# Designing a minibinder against a 3-keto-disaccharide hydrolase domain

The target was a 3-keto-disaccharide hydrolase domain-containing protein from Opitutus terrae: MPTPRSLCTITLLTAVALTSPVGSAAAPIEPDLKGLPTGTGWRFFNRTAVMLDEPGRTAIRLTGGAGLGLAILDGFSFQEGTIEFDVRGKAPPTESYVGLALFGIDETTFDAVYFKPFNFISDDEVRRSRAVQYVAMPTYNWAQLRKRYPGMHERPVMPVPDPAGWFHVTIVVGAGRIRAFVENSSEPCLDIKKLSTQDRGWIAFWVSNGSEGDFANLKITVP

The starting design was a minibinder of 63 residues: MTYEEEKRLQKRLNAEDVESEGGIAVVRFKTEKGESIEVTVNTVGLDEDQIVKEALKKFKEEL

This is the structural model for those sequences.
Amino acid sequence: MPTPRSLCTITLLTAVALTSPVGSAAAPIEPDLKGLPTGTGWRFFNRTAVMLDEPGRTAIRLTGGAGLGLAILDGFSFQEGTIEFDVRGKAPPTESYVGLALFGIDETTFDAVYFKPFNFISDDEVRRSRAVQYVAMPTYNWAQLRKRYPGMHERPVMPVPDPAGWFHVTIVVGAGRIRAFVENSSEPCLDIKKLSTQDRGWIAFWVSNGSEGDFANLKITVP
Amino acid sequence: MTYEEEKRLQKRLNAEDVESEGGIAVVRFKTEKGESIEVTVNTVGLDEDQIVKEALKKFKEEL
């Protein structure tokens, strides 16, 4: 069955080229993570980066710092589209806070979507419900969102990733909403209204509470 | 903040509790009347002495 492809289109027999797909996908941007250890194309807040020895994967670890940490992609401004990456925290009971910041202006003003792998499979239902978090810093921080909008900006993560392993994250931004997906699920684990006033800014790998985080395979698709 | 940093801050402030995440600390104080007051401190770019100062300032403002 060598050619189910219809090369009988008028202009199109040549021909999968042929049918211009409605809404052709833009080519993705795949920033080189090899620049992170030297800060080439990246800038940092409160962390440094080291290359990991991961066969078949170009992966980095954010490390060497306290509190909130950022690895900011230099020279890039994001407004809407899709951001994908692989991420890994430390095995529980180590508490890793890992994710992505976006619409950033500086180290205090940004949105973020972040994960707490130590909560993915917790026996405590409340902790499990706090496994993925959205914030729009500084105003819509975790404490304010929990107080004012309980249950809306922190959720369980579904499907449940291995808390000690790599998991794939997709963040889709459009129409005033931010949606987060894990493991290429067709359903978001977090779907919220964007609360920040800035409509574009830098993107960054995000870690907090002194934790480390491992990152790989950053891919950005702009409409 | 790490758990150890939260406990040290709690002790320094004589606070009932400190919970932190993502650069935001919530500090709960008990008043002389026995009521609890929570204050929120953005800890980004601050050392511990500055966090203590800011938390106490906000607590005083709520009294």

Every structure and outcome here was computed, and none has been checked by experiment.

The site combined aromatic, charged and polar groups. The binder's first two strands lay against the target's helical Trp142, which met binder residues Glu19, Glu21, Ile24 and Val26. Glu19 also formed a salt bridge with target Arg146, while Glu21 reached target Tyr97, Tyr114 and Lys116. The binder's backbone hydrogen-bonded to a target loop at Ser208 and Asn209.

1. With M1L, the complex was predicted to hold about as well as the starting design. The binder's first residue hydrogen-bonded to target Asn209 through its backbone, which leucine could do as readily as methionine. The change was not kept.

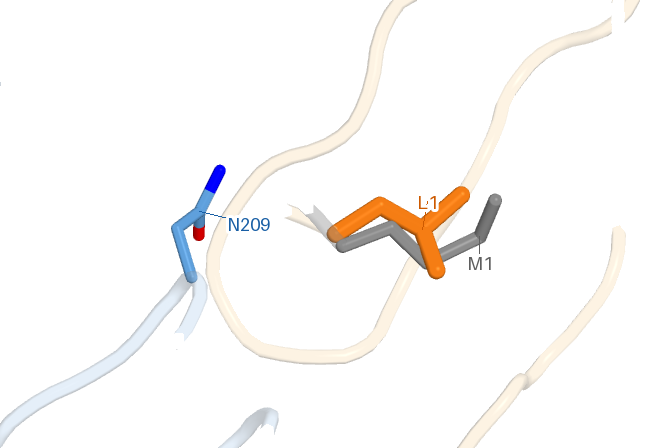
M1L near target Asn209, with the old side chain gray, the new one orange and target residues blue. These views use one predicted model apiece and draw its polar contacts as dashes; some don't hold up in repeat predictions, and the text doesn't count them.

2. The binder was changed by G45V, and predicted binding improved. Gly45, in a binder loop, had only grazed target Phe45, whereas valine rested against target Thr108. A small nonpolar side chain probably added useful contact where glycine offered almost none. This mutant became the best design so far.

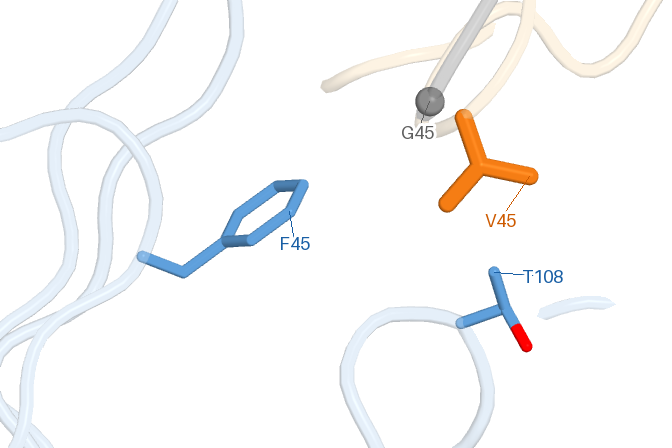
G45V with target Phe45 and Thr108.

3. Predicted binding for E19V+G22A seemed level with the best design so far. In the binder's first strand, Val19 still touched target Trp142 but gave up the salt bridge to Arg146. In the following loop, Ala22 retained the backbone hydrogen bonds to target Ser208 and Asn209 and added contact with Tyr114 and Trp206. A gain may have offset a loss, though neither change was tested alone. The pair was set aside.

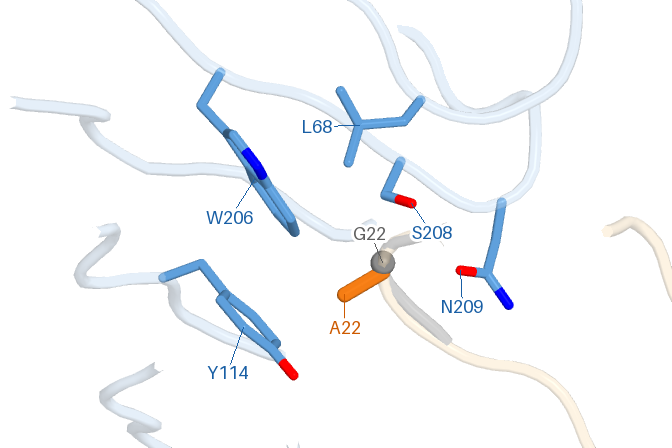
G22A with target Tyr114, Trp206, Ser208 and Asn209.

4. For E6S+N42D, the prediction was reduced binding. Binder Glu6, in the first helix, had brushed target Asn209, and Asn42, in the third strand, had brushed Met137 and Pro138. Neither replacement made lasting contact, and binder Ile24 no longer leaned on target Trp142. That indirect loss may have mattered, but it could not be assigned to either change.

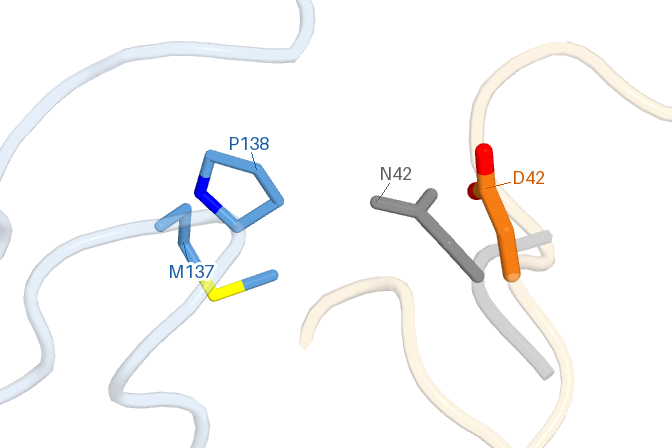
N42D with target Met137 and Pro138.

5. In the modelled complex, E21Q lowered affinity. Glutamine at this first-strand position of the binder preserved the hydrogen bonds to target Tyr114 and Trp142. It lost the salt bridge to Lys116 and the close fit against Lys116 and Tyr114, and binder Val45 left target Thr108. Removing the charge while keeping the same length apparently offered nothing in return.

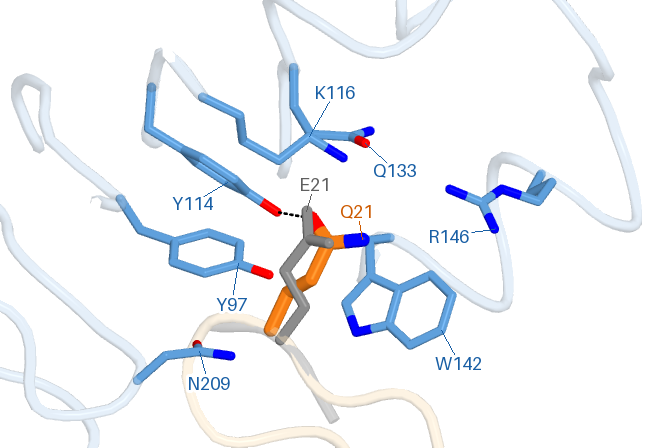
E21Q with target Tyr97, Tyr114, Lys116 and Trp142.

6. The computed affinity of E32K was on par with the best design so far. This binder loop residue did not engage the target with either charge, which probably explains the indifference. Glu32 stayed.

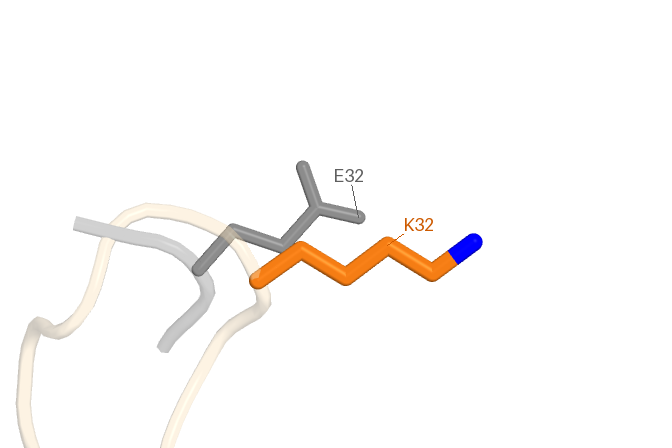
E32K, with no target residue close enough to be drawn.

7. With E19V+E21Y, the complex was predicted to weaken sharply, and the binder could not be placed reliably. The changes removed the first strand's salt bridges to target Arg146 and Lys116. Since Val19 had been tolerated alongside Ala22, suspicion fell on the bulky Tyr21 or on the combined loss of charge.

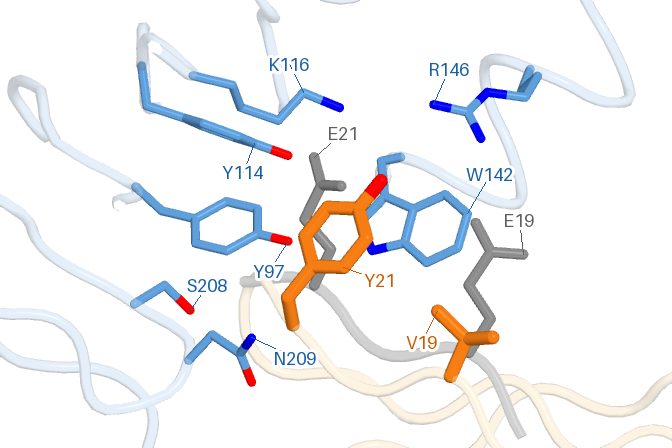
E19V+E21Y with target Tyr97, Tyr114, Lys116, Trp142 and Arg146.

8. The binder was changed by E5I, and predicted binding was impaired. Glu5, in its first helix, had only skimmed target Ala66, and isoleucine found no stable partner. Elsewhere, binder Ile24 lost its backbone hydrogen bond to target Trp142, and binder Val45 lost touch with Thr108. The local contacts did not explain these distant effects.

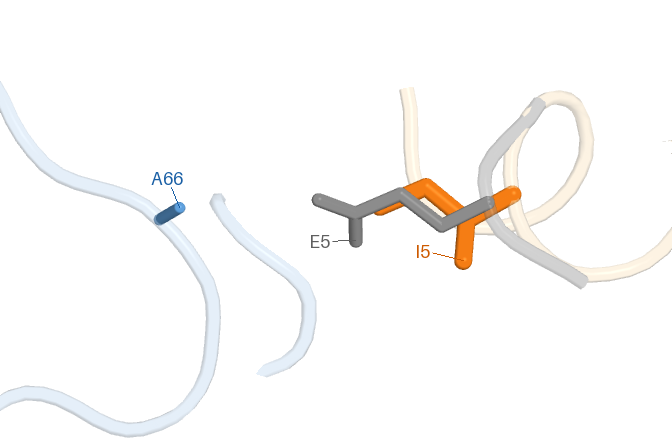
E5I with target Ala66.

9. Predicted binding for I24Y seemed far weaker than for the best design so far. Ile24, in the binder's second strand, had nestled against target Met137, Asn141 and Trp142. Tyrosine kept the Asn141 contact and the backbone hydrogen bond to Trp142, but no longer fitted against Met137 or Trp142. Its large, flat ring was probably the wrong shape for this patch.

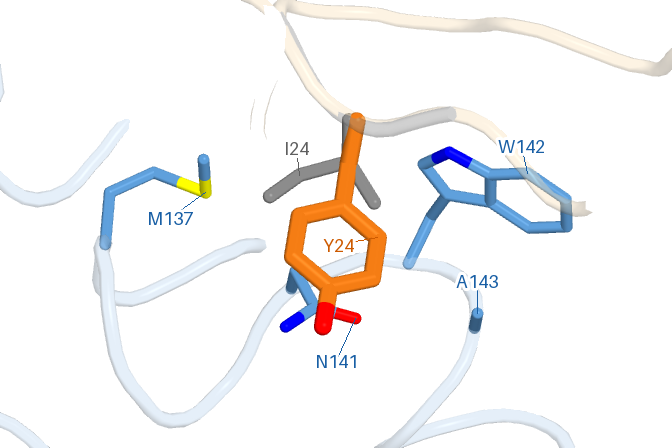
I24Y with target Met137, Asn141 and Trp142.

10. For E19V+E21D, the prediction was greatly reduced binding, with no dependable placement on the target. Aspartate preserved the negative charge at binder position 21, so that charge was not sufficient beside Val19. The shorter side chain may have missed target Lys116 and Tyr114 just as the link from position 19 to Arg146 was removed.

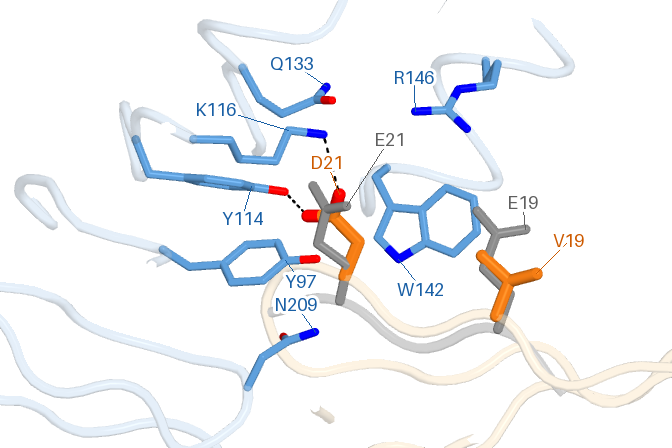
E19V+E21D with target Tyr114, Lys116, Trp142 and Arg146.

11. In the modelled complex, G22P lowered affinity severely, leaving the binder's position uncertain. Gly22 had bonded through its backbone to target Ser208 and Asn209. Proline lacks an amide hydrogen and restricts backbone angles, so it probably disrupted a binder loop that had accommodated alanine.

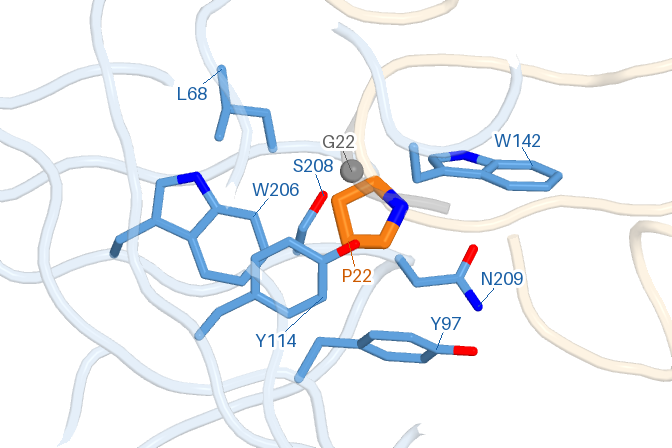
G22P with target Trp206, Ser208 and Asn209.

12. The computed affinity of Y3L+E21N improved over the best design so far. In the binder's first helix, Leu3 settled against target Pro93 and Glu95, where tyrosine had made no lasting contact. Asn21 gave up target Tyr114 and Lys116, stayed with Tyr97 and Trp142, and hydrogen-bonded to Ser208 and the backbone of Asn209.

The binder also shifted, and its Gly22 released that target loop. Binder Asp17 gained a salt bridge to target Arg127, Val18 bonded to the same arginine through its backbone, and Glu19 now paired with Lys116 as well as Arg146. These gains presumably outweighed the losses and the new proximity of binder Glu6 to the like-charged target Glu95. Neither change could be credited alone, and both were carried forward with Val45.

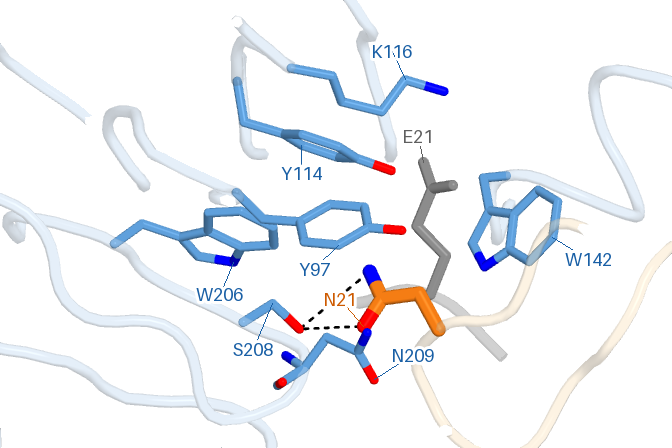
E21N with target Tyr97, Lys116, Trp142, Ser208 and Asn209.

13. With V52I, the complex was predicted to stay much as before. This position in the binder's second helix had no sustained contact with the target as either residue, so the extra carbon probably had little to act on. Val52 was retained.

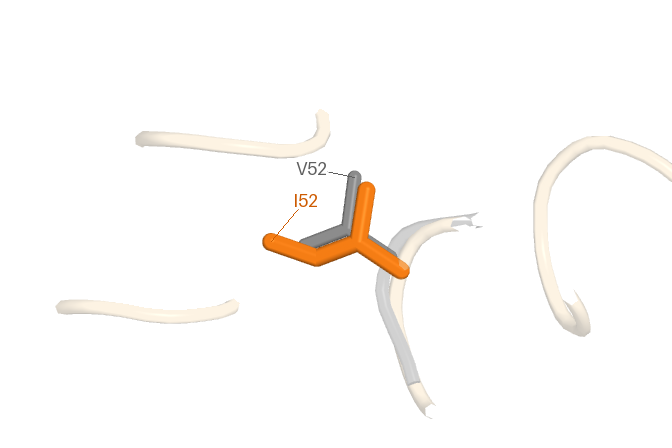
V52I, with no target residue close enough to be drawn.

14. The binder was changed by D17W+T40W, and predicted binding fell steeply. In its first strand, Trp17 lay against target Arg127 but could not reproduce the salt bridge. In its third, Trp40 reached target Ala143, Gln144 and Lys147, where threonine had only brushed Ala143. The broader contact did not help, and either the lost charge pair or the added bulk may have been responsible.

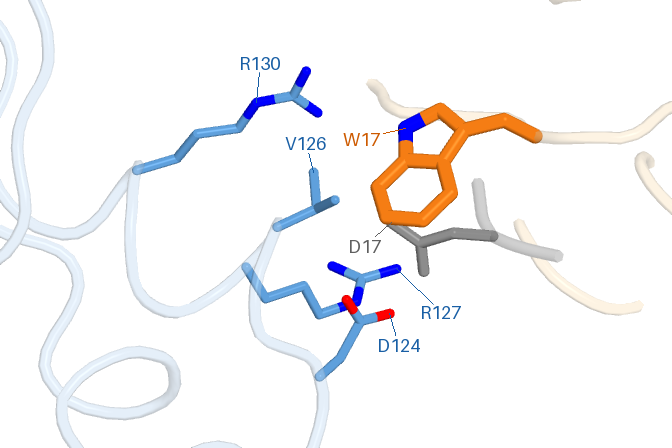
D17W with target Asp124, Val126, Arg127 and Arg130.

15. Predicted binding for V26W seemed weaker than for the best design so far. Val26, in the binder's second strand, had touched target Trp142, and tryptophan extended that contact to Ala143 and Arg146. The added contacts did not account for the decline, although the large ring may have crowded this helical surface.

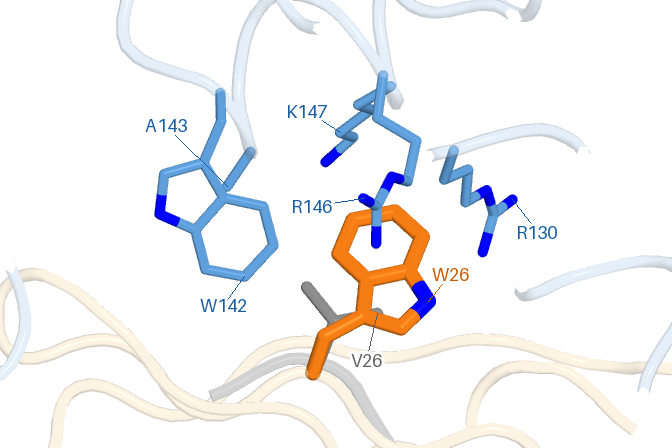
V26W with target Trp142, Ala143 and Arg146.

16. For D17L+S20L, the prediction was much reduced binding, without a trustworthy arrangement of the complex. In the binder's first strand, Asp17 had paired with target Arg127, and the backbone of Ser20 had bonded to Tyr97. A second poor result without Asp17 suggested that its charge mattered, but both mutants carried another change.

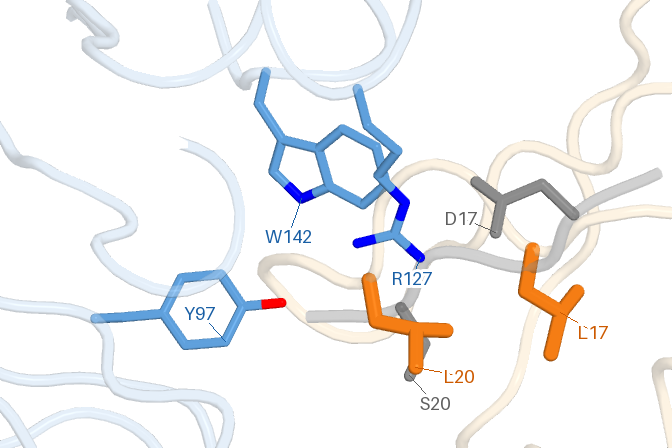
D17L+S20L laid onto the earlier design's pose, with target Tyr97, Arg127 and Trp142.

17. In the modelled complex, L3E+E19A cut affinity sharply, and no reliable binding position emerged. Binder Leu3 had rested on target Pro93 and Glu95, where a glutamate risked repulsion. Alanine could not replace the salt bridges from binder Glu19 to target Lys116 and Arg146. Glu19 may have mattered more once Asn21 left it to pair with Lys116, but the two changes were not separated.

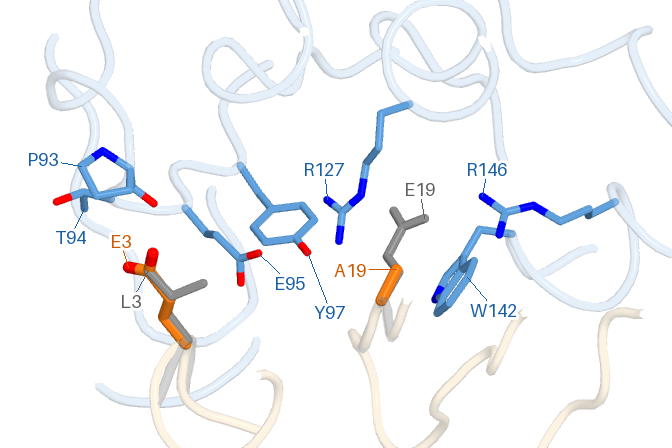
L3E+E19A laid onto the earlier design's pose, with target Pro93, Glu95, Trp142 and Arg146.

18. The computed affinity of I24V declined greatly relative to the best design so far. Binder Ile24 had fitted against target Asn141, Trp142 and Ala143. Valine touched Met137 and Asn141 and bonded to Trp142 through its backbone, but lost the snug fit against Trp142 and Ala143. The binder shifted, pulling its Leu3 away from target Pro93 and Glu95. Together with the tyrosine result, this suggested a narrow tolerance for size and shape.

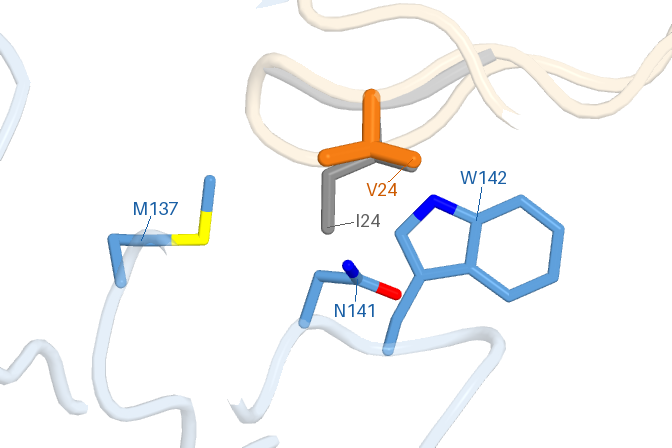
I24V with target Met137, Asn141 and Trp142, the old binder laid onto the new pose.

The best design overall was mutant 12, which carried Y3L+E21N+G45V and was predicted to bind better than the start, with a confidently modelled interface: MTLEEEKRLQKRLNAEDVESNGGIAVVRFKTEKGESIEVTVNTVVLDEDQIVKEALKKFKEEL

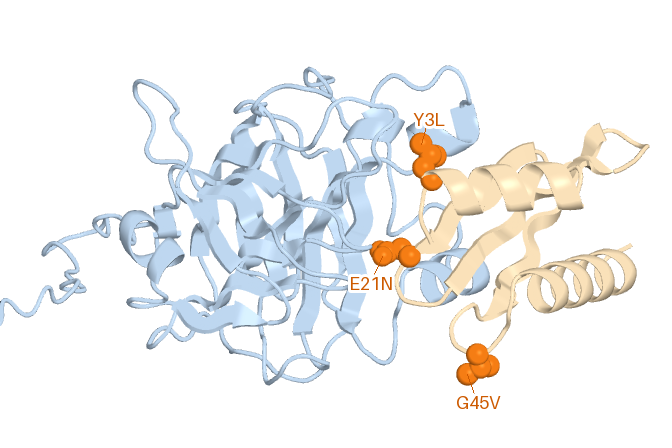
The whole final complex, with the target pale blue, the binder pale orange and side chains that differ from the start as orange spheres.

The predictions favored a binder that fitted closely around target Trp142 with medium-sized nonpolar side chains: isoleucine at position 24, where both a larger and a smaller residue did badly, and valine over tryptophan at 26. They favored Leu3, against target Pro93 and Glu95, together with Asn21, whose short amide bonded to Ser208 and Asn209. Val45 helped when introduced, although its Thr108 contact was not part of the final interface.

Around this core, the favored design matched the target's charges. Binder Asp17 paired with Arg127, Glu19 with Lys116 and Arg146, Glu38 with Arg130, and Arg28 with Asp124, though the last two pairs were never tested. The predictions argued against proline at 22, bulky aromatics on the contacting strands, and removing the acids at 17 and 19 from the final arrangement. They also advised care with lightly touching positions such as Glu5, while changes at 1, 32 and 52 made little difference.